The target was an XRE family antitoxin from Lactobacillaceae.

Target sequence: MSYIADYTNSYDIRGQRITITAPARFDENTGKVIADLELDDHAAKLALEKYRRKFDIISPTDLKTLRHHWNFSQEKFAEFLGWNVATIALYEAGALPSISDNRLLKILIKNPKLMEKFIEDSEKEEL

Starting binder sequence: MSKKLTKEELKKLFEKNPDLIEKIQKKQGMTEDELIEAGAKQPGYSARFFIIILRELLKLKKQ

Predicted complex (target, then binder):
């Protein structure tokens, strides 16, 4: 028999210790935490979200908003950036961007005129 | 310095999770090599976190 209760756990993300309290499954007889795929994934996702907020990392929502604002599919946006489409898809699924990718994406979000220029230049290269 | 999962580590991880990788390839239209290359760019978290992200990717619609 098992039960669900709050469990405080620590995660190592990029060398940073991130502490999260979230529901976990416990063995009724031993009182020890046991594996539960859905609960454990949820707790790990909270840790990634906390890391993202703490270190000013672009969110999946911010990335989707940027891409949709300029009418890009994931494939077209990856092509525009010179990236593998799986990179965009993973970032929108919650993967933490590299430091350099995060900086680039944040600059593009903040500078729509720069983005317009890059789009114009990319269209010329197709000729 | 943050460590990245190597391509060899990712190949081994994918071998342990063949159903997940197959579903992602079919639903998202991505090859295993594309996923390995993108995963190898990402510094500083464990194979377990990467599997969690792959499960999240499977939940998303192709865009």
């Amino acid at each position: 028999m098992s039960y669900i209760a709050d469990y405080t756990n620590s995660y190592d993300i990029r060398g940073q210790r991130i502490t999260i309290t979230a529901p976990a499954r416990f063995d009724e007889n031993t009182g020890k935490v046991i594996a539960d795929l859905e609960l454990d994934d949820h707790a790990a996702k909270l840790a990634l979200e906390k890391y993202r907020r703490k270190f000013d990392i672009i969110s999946p929502t911010d990335l989707k908003t940027l891409r949709h604002h300029w009418n890009f599919s994931q494939e077209k946006f990856a092509e525009f950036l010179g990236w593998n489409v799986a990179t965009i898809a993973l970032y929108e699924a919650g993967a933490l961007p590299s430091i350099s990718d995060n900086r680039l994406l944040k600059i593009l979000i903040k500078n729509p005129k720069l983005m317009e220029k890059f789009i114009e230049d990319s269209e010329k290269e197709e000729l | 310095m943050s460590k990245k999962l190597t391509k060899e580590e990712l190949k081994k991880l994918f071998e342990k999770n063949p159903d997940l990788i197959e579903k992602i390839q079919k639903k998202q239209g991505m090859t295993e090599d594309e996923l390995i290359e993108a995963g190898a760019k990402q510094p500083g978290y464990s194979a377990r976190f990467f599997i969690i992200i792959l499960r999240e990717l499977l939940k998303l619609k192709k865009q």

All structures and binding effects described here were predicted by computation, and none was measured.

The first mutant put valine in place of the binder's Ala38, and predicted affinity declined from that of the starting design. In the binder's third helix, alanine had rested against the target's Ala86 and Thr87. Valine reached Asn84 and Leu90 as well, but binder Glu34 lost its hold on target Asn84, and binder Lys41 its salt bridge to target Asp101. The branched side chain may have wedged apart a snug fit.

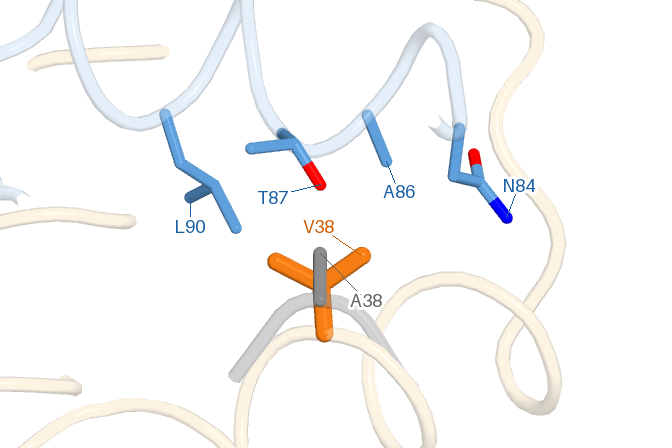
Valine (orange) in place of the binder's Ala38 (gray), with target Asn84, Ala86, Thr87 and Leu90 in blue. Here and below, any dashes link polar atoms that lie close in one sampled model; the discussion ignores those that don't recur across predictions.

Serine in place of Ala38, together with lysine in place of Leu57, reduced the binder's predicted affinity. Serine kept alanine's contacts and added a hydrogen bond to target Thr87, while lysine, in the fourth helix, lay on target Ala89 and Ala93 as leucine had. Binder Gln63 lost a backbone hydrogen bond to target Gln74. Setting a charge against two methyl groups may have been costly, although neither swap was tested alone.

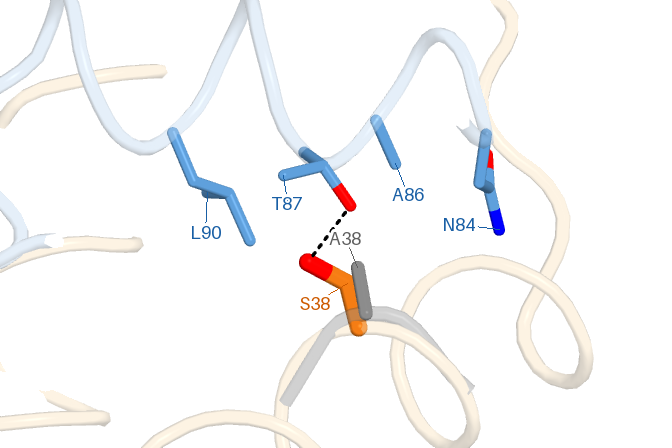
Serine in place of the binder's Ala38, near target Asn84, Ala86, Thr87 and Leu90.

When the binder took on phenylalanine in place of Gln42 and lysine in place of Arg55, its engagement with the target was predicted to be preserved. The loop glutamine had leaned on target Tyr91, and the ring spread onto Leu90 and Ala95 too. In the fourth helix, lysine retained arginine's salt bridge to target Asp41 but gave up its contact with target Leu37. A gain and a loss may have cancelled, or both may have mattered little. Neither swap was kept.

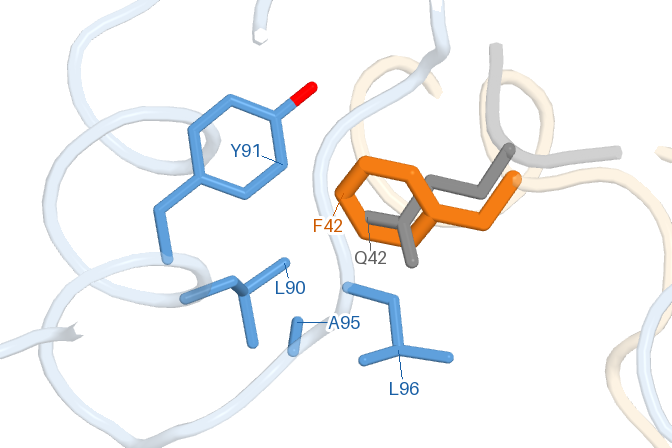
Phenylalanine in place of the binder's Gln42, beside target Leu90, Tyr91, Ala95 and Leu96.

With valine in place of Gln42 and phenylalanine in place of Leu54, the binder was expected to bind less tightly. The short valine only grazed target Tyr91. In the fourth helix, the new ring settled on target Leu90, which leucine had scarcely reached, and the binder's Phe50 lost its own contact there. One ring may simply have displaced another.

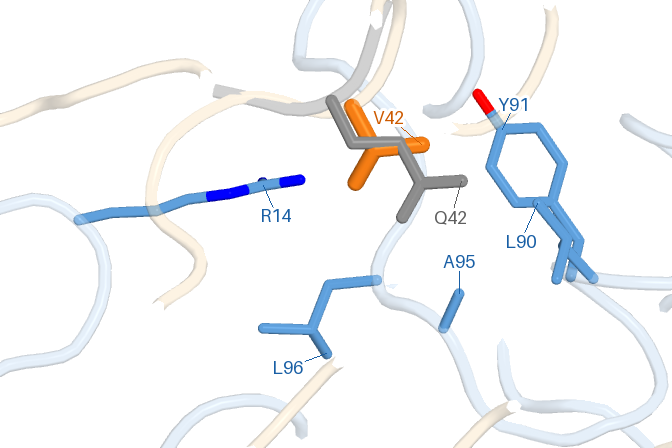
Valine in place of the binder's Gln42, with target Arg14, Tyr91 and Leu96 among its neighbours.

For tryptophan in place of the binder's Tyr45, paired with lysine in place of Arg55, computed affinity fell below that of the best design so far. The loop tyrosine had lain against target Leu96, and the larger indole added Leu48 and Ala95. However, binder Gln42 left target Tyr91, and lysine again kept the salt bridge without the contact to target Leu37. Since lysine had been tolerated in the earlier pair, the bulk of tryptophan was the likelier cause.

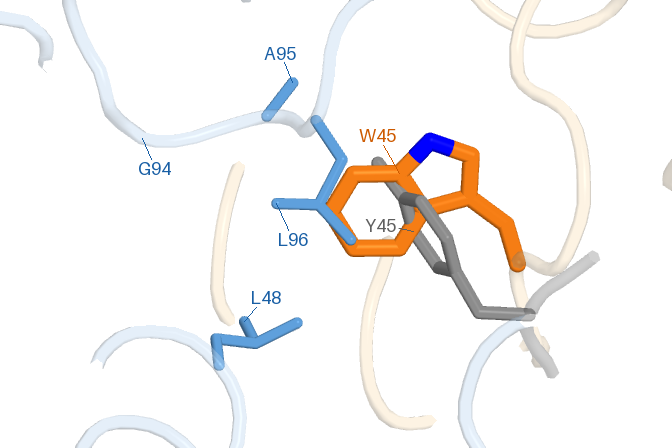
Tryptophan in place of the binder's Tyr45, near target Leu48, Gly94, Ala95 and Leu96.

Tyrosine in place of Arg55 sharply reduced the binder's predicted affinity. Arginine had laid its long side chain along target Leu37 and paired its charge with target Asp41. The mutant could not be placed reliably on the target, so its contacts were unknown. Unlike lysine, tyrosine offers no positive charge, which suggested that the salt bridge was the valuable part of arginine's contribution.

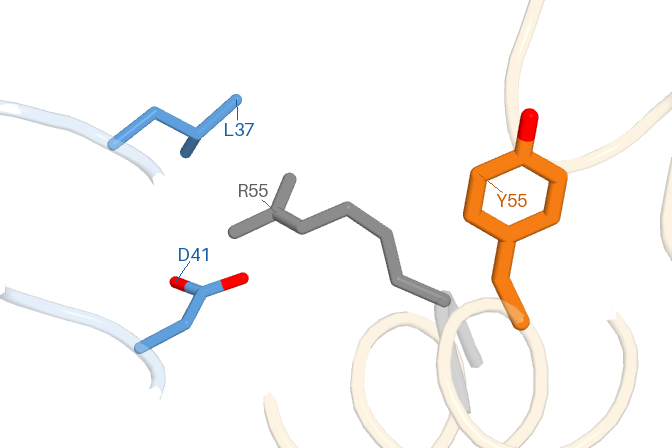
Tyrosine in place of the binder's Arg55, laid onto the earlier design's pose beside target Leu37 and Asp41.

Once the binder carried glutamine in place of Phe50, its modelled engagement was severely impaired. This ring in the fourth helix had covered target Leu90, and without it no dependable arrangement of the complex emerged. A polar amide is a poor partner for leucine, so the swap probably removed an important hydrophobic support.

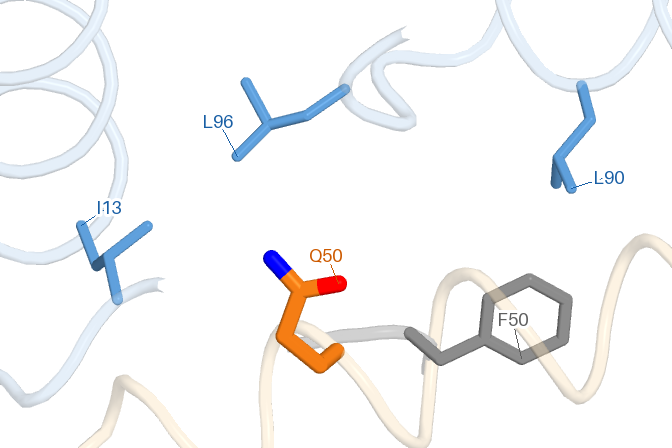
Glutamine in place of the binder's Phe50, with target Ile13, Leu90 and Leu96.

With leucine in place of both Lys41 and Glu56, the binder was expected to hold the target more loosely. Lys41, in the third helix, had formed a salt bridge with target Asp101, and Glu56, in the fourth, another with target Lys45. The first leucine found no lasting partner, and the second merely brushed target Asp41, Lys45 and Ala93. Two charge pairs had apparently been exchanged for little packing, though the share of each swap was unclear.

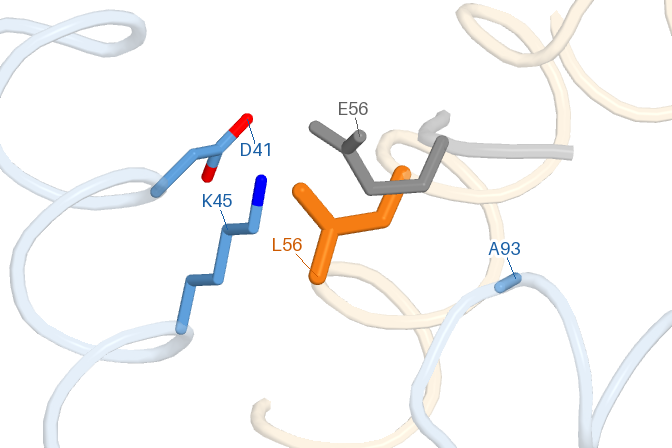
Leucine in place of the binder's Glu56, near target Asp41, Lys45 and Ala93.

The mutant with histidine in place of the binder's Leu35 and alanine in place of Arg55 showed a steep decline in predicted affinity from the best design so far. Leu35, in the third helix, had only skimmed target Ala86, and the new complex was too uncertain to interpret. The result echoed the earlier removal of the charge facing target Asp41, but histidine could also have contributed.

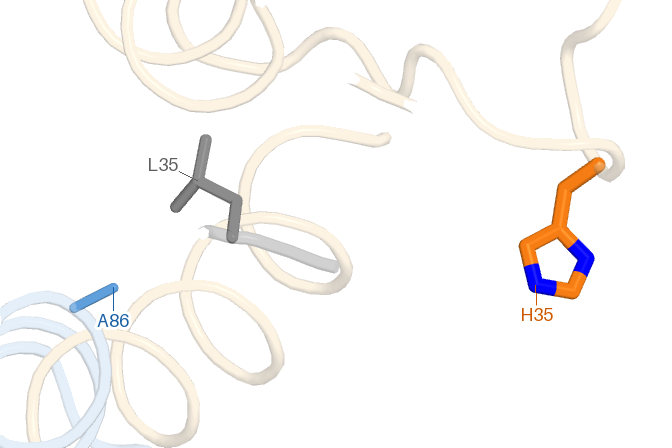
Histidine in place of the binder's Leu35, overlaid on the earlier design's pose next to target Ala86.

Tryptophan in place of Ile53 lowered the binder's computed affinity. From the fourth helix, isoleucine had fitted against the target loop at Gly94 and Ala95. Tryptophan kept both and reached target Leu48, but binder Tyr45 came off target Leu96, and binder Gln63 lost its hydrogen bonds to target Arg67 and Gln74. The large ring seemed to make room at the expense of other contacts.

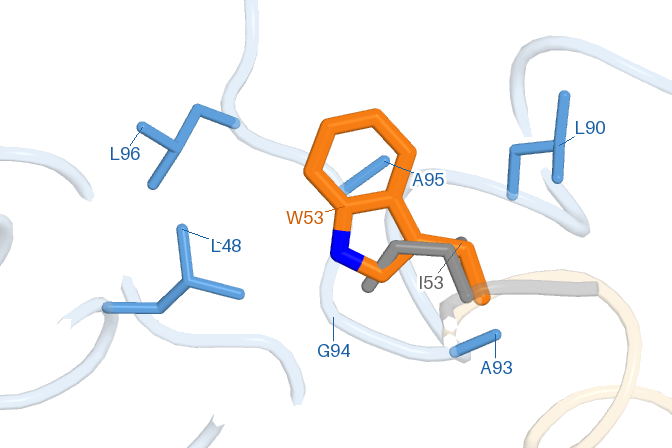
Tryptophan in place of the binder's Ile53, among target residues including Leu48, Gly94, Ala95 and Leu96.

When the binder took on valine in place of Gln42 alone, its predicted engagement stayed about the same, and the swap was set aside. Packing against target Tyr91 dwindled to a light touch on Tyr91 and Leu96, apparently at little cost. This pointed to phenylalanine at binder position 54, alone or in combination, as the source of the earlier pair's decline.

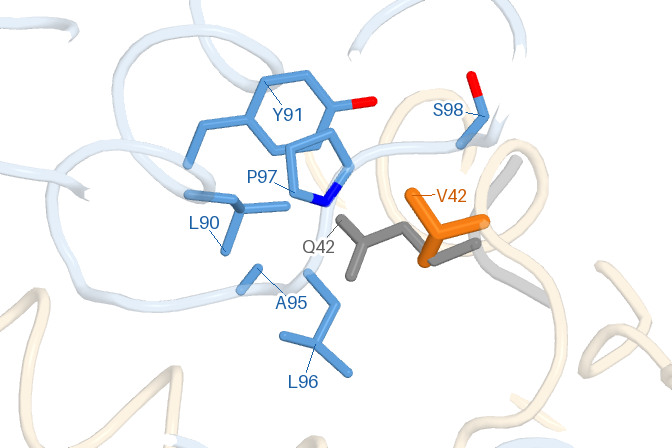
Valine in place of the binder's Gln42, with target Leu90, Tyr91 and the loop from Ala95 to Ser98.

With leucine in place of Met30, the binder was expected to bind more tightly, and this mutant became the best design so far. The loop methionine had touched Ala86 and Ala89 on a target helix, whereas leucine sat on Val85 and Ala86. Binder Ile53 gained target Ala93, although the salt bridge from binder Lys41 to target Asp101 disappeared. Being less flexible than methionine, leucine may have given up less freedom in covering this nonpolar patch.

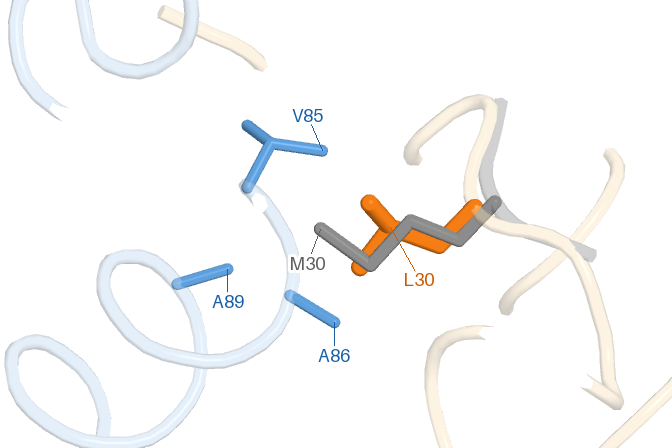
Leucine in place of the binder's Met30, beside target Val85, Ala86 and Ala89.

For lysine in place of the binder's Ile53 and threonine in place of Gln63, the prediction was a decline in affinity from the Leu30 design. Lysine donated a hydrogen bond to the backbone of target Gly94 but lost Ala93. At the binder's end, threonine gave up glutamine's hydrogen bonds to target Arg67 and Gln74. Contacts gained elsewhere did not compensate. Partly burying a charge may have been the trouble, but the two effects could not be separated.

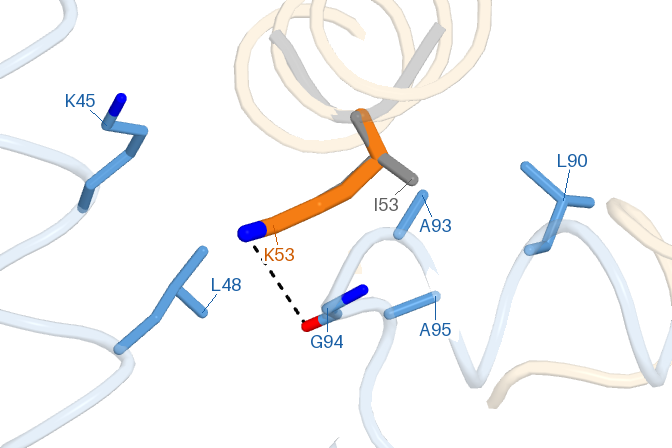
Lysine in place of the binder's Ile53, among target residues including Lys45, Ala93, Gly94 and Ala95.

Glutamine in place of Glu56 enhanced the binder's predicted affinity and was carried forward with Leu30. Glutamine stayed on target Ala93 while surrendering the salt bridge to target Lys45. At the same time, binder Lys59 ceased to lie close to that target lysine, so relief of repulsion may have outweighed the lost pairing. Leucine, tried here earlier in a double swap, had not maintained the packing on target Ala93.

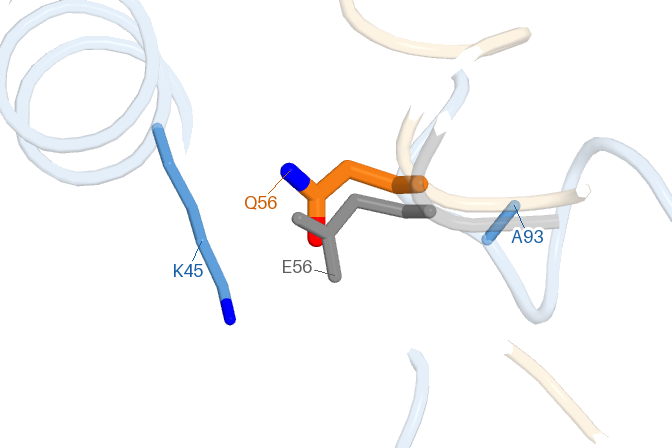
Glutamine in place of the binder's Glu56, near target Lys45 and Ala93.

When the binder acquired methionine in place of Leu5 and tyrosine in place of Pro43, its modelled engagement was enhanced, and both loop swaps joined the best design so far. Position 5 had no persistent contact with the target before or after. Tyrosine preserved the hydrogen bond from the binder backbone to target Arg14 and also lay against that residue, a favourable pairing for an aromatic ring. Binder Ile53 gained target Leu48, while binder Gln42 and Gln63 lost contacts. Tyrosine looked the likelier contributor, though this mutant alone could not establish that.

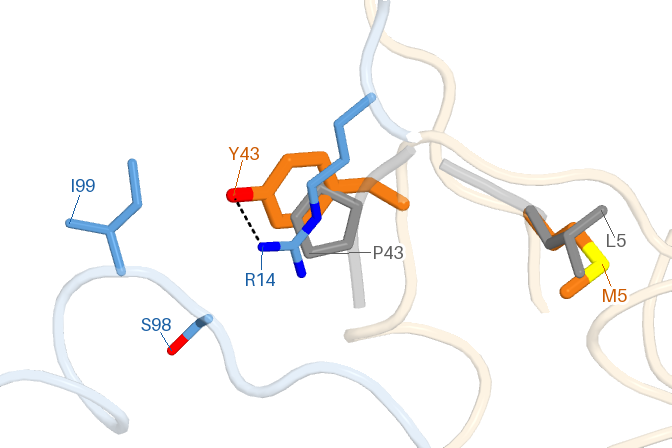
Tyrosine in place of the binder's Pro43 and methionine in place of Leu5, with target Arg14, Ser98 and Ile99.

With proline back in place of Tyr43 and asparagine in place of Gln63, the binder was expected to bind less tightly. Proline made only glancing contact with target Arg14 and Ser98, and binder Ile53 slipped off target Leu48. Asparagine, like the glutamine it replaced, hardly met the target. A new salt bridge from binder Lys62 to target Glu75 did not make up the difference.

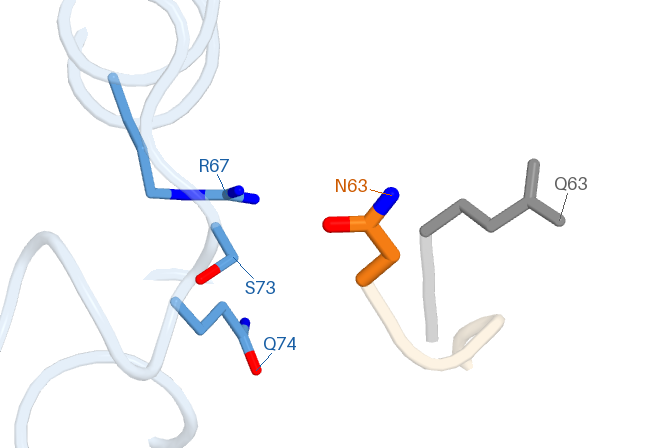
Asparagine in place of the binder's Gln63, near target Arg67, Ser73 and Gln74.

For asparagine in place of the binder's Gln63 alone, computed affinity showed no real departure from the best design so far, and glutamine stayed. Both amides only brushed target Arg67 and His68, with asparagine also skimming Ser73 and Gln74. New contacts from binder Ser2 to target Arg14 and Gly15 brought no evident benefit. The preceding decline therefore seemed to stem from proline.

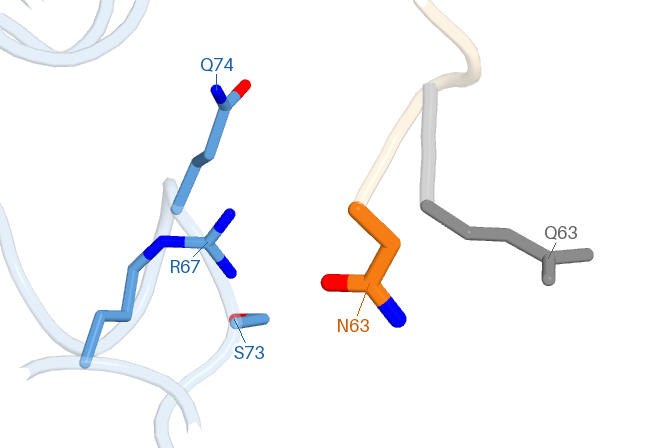
Asparagine in place of the binder's Gln63, shown with target Arg67, Ser73 and Gln74.

Proline in place of Tyr43, by itself, reduced the binder's predicted affinity. The backbone hydrogen bond to target Arg14 survived, but the packing against it vanished, as did the links from binder Lys41 to target Asp101 and from binder Ile53 to target Leu48. Because the binder still carried Met5, this comparison isolated the benefit of tyrosine.

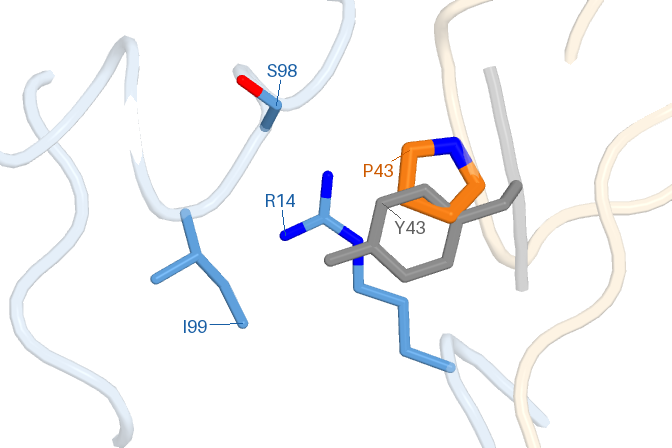
Proline in place of the binder's Tyr43, beside target Arg14, Ser98 and Ile99.

The best design overall carried methionine in place of Leu5, leucine in place of Met30, tyrosine in place of Pro43 and glutamine in place of Glu56. It was predicted to bind far better than the starting design, and its interface was modelled with confidence.

Final binder sequence: MSKKMTKEELKKLFEKNPDLIEKIQKKQGLTEDELIEAGAKQYGYSARFFIIILRQLLKLKKQ

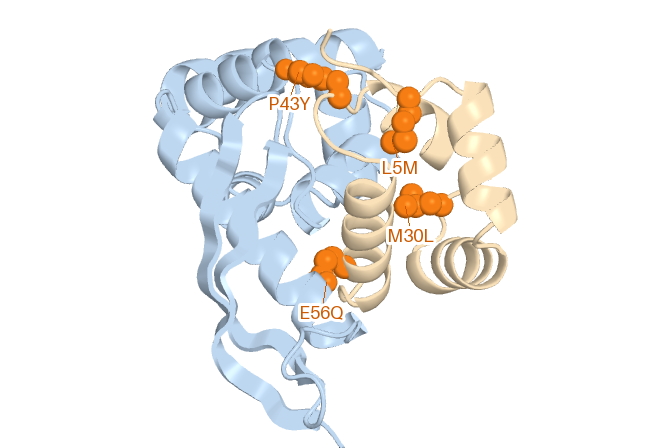
The whole final complex, with the target pale blue, the binder pale orange and the side chains that differ from the start as orange spheres.

Taken together, the predictions favoured a binder whose fourth helix presented a closely fitted hydrophobic face. Its Phe50 covered target Leu90, its Ile53 met target Leu48, Gly94 and Ala95, and its Leu57 lay on target Ala89 and Ala93. Binder Phe49, never varied, sat among target Tyr11, Ile13, Ala44 and Leu48. Around that face, they favoured a positive side chain at binder position 55 opposite target Asp41, a neutral amide at 56, leucine at 30 against target Val85 and Ala86, a small alanine at 38, and tyrosine at 43 against target Arg14. Binder positions 42 and 63 tolerated some change.

The predictions weighed most heavily against removing the binder's charge at 55 or replacing its ring at 50 with a polar group. They also disfavoured extra bulk at 38 and 53 and, on the weaker evidence of paired swaps, larger side chains at 45 and 54 or lysine at 53 and 57. An added contact or salt bridge was not enough to improve predicted binding, particularly when the fit loosened elsewhere.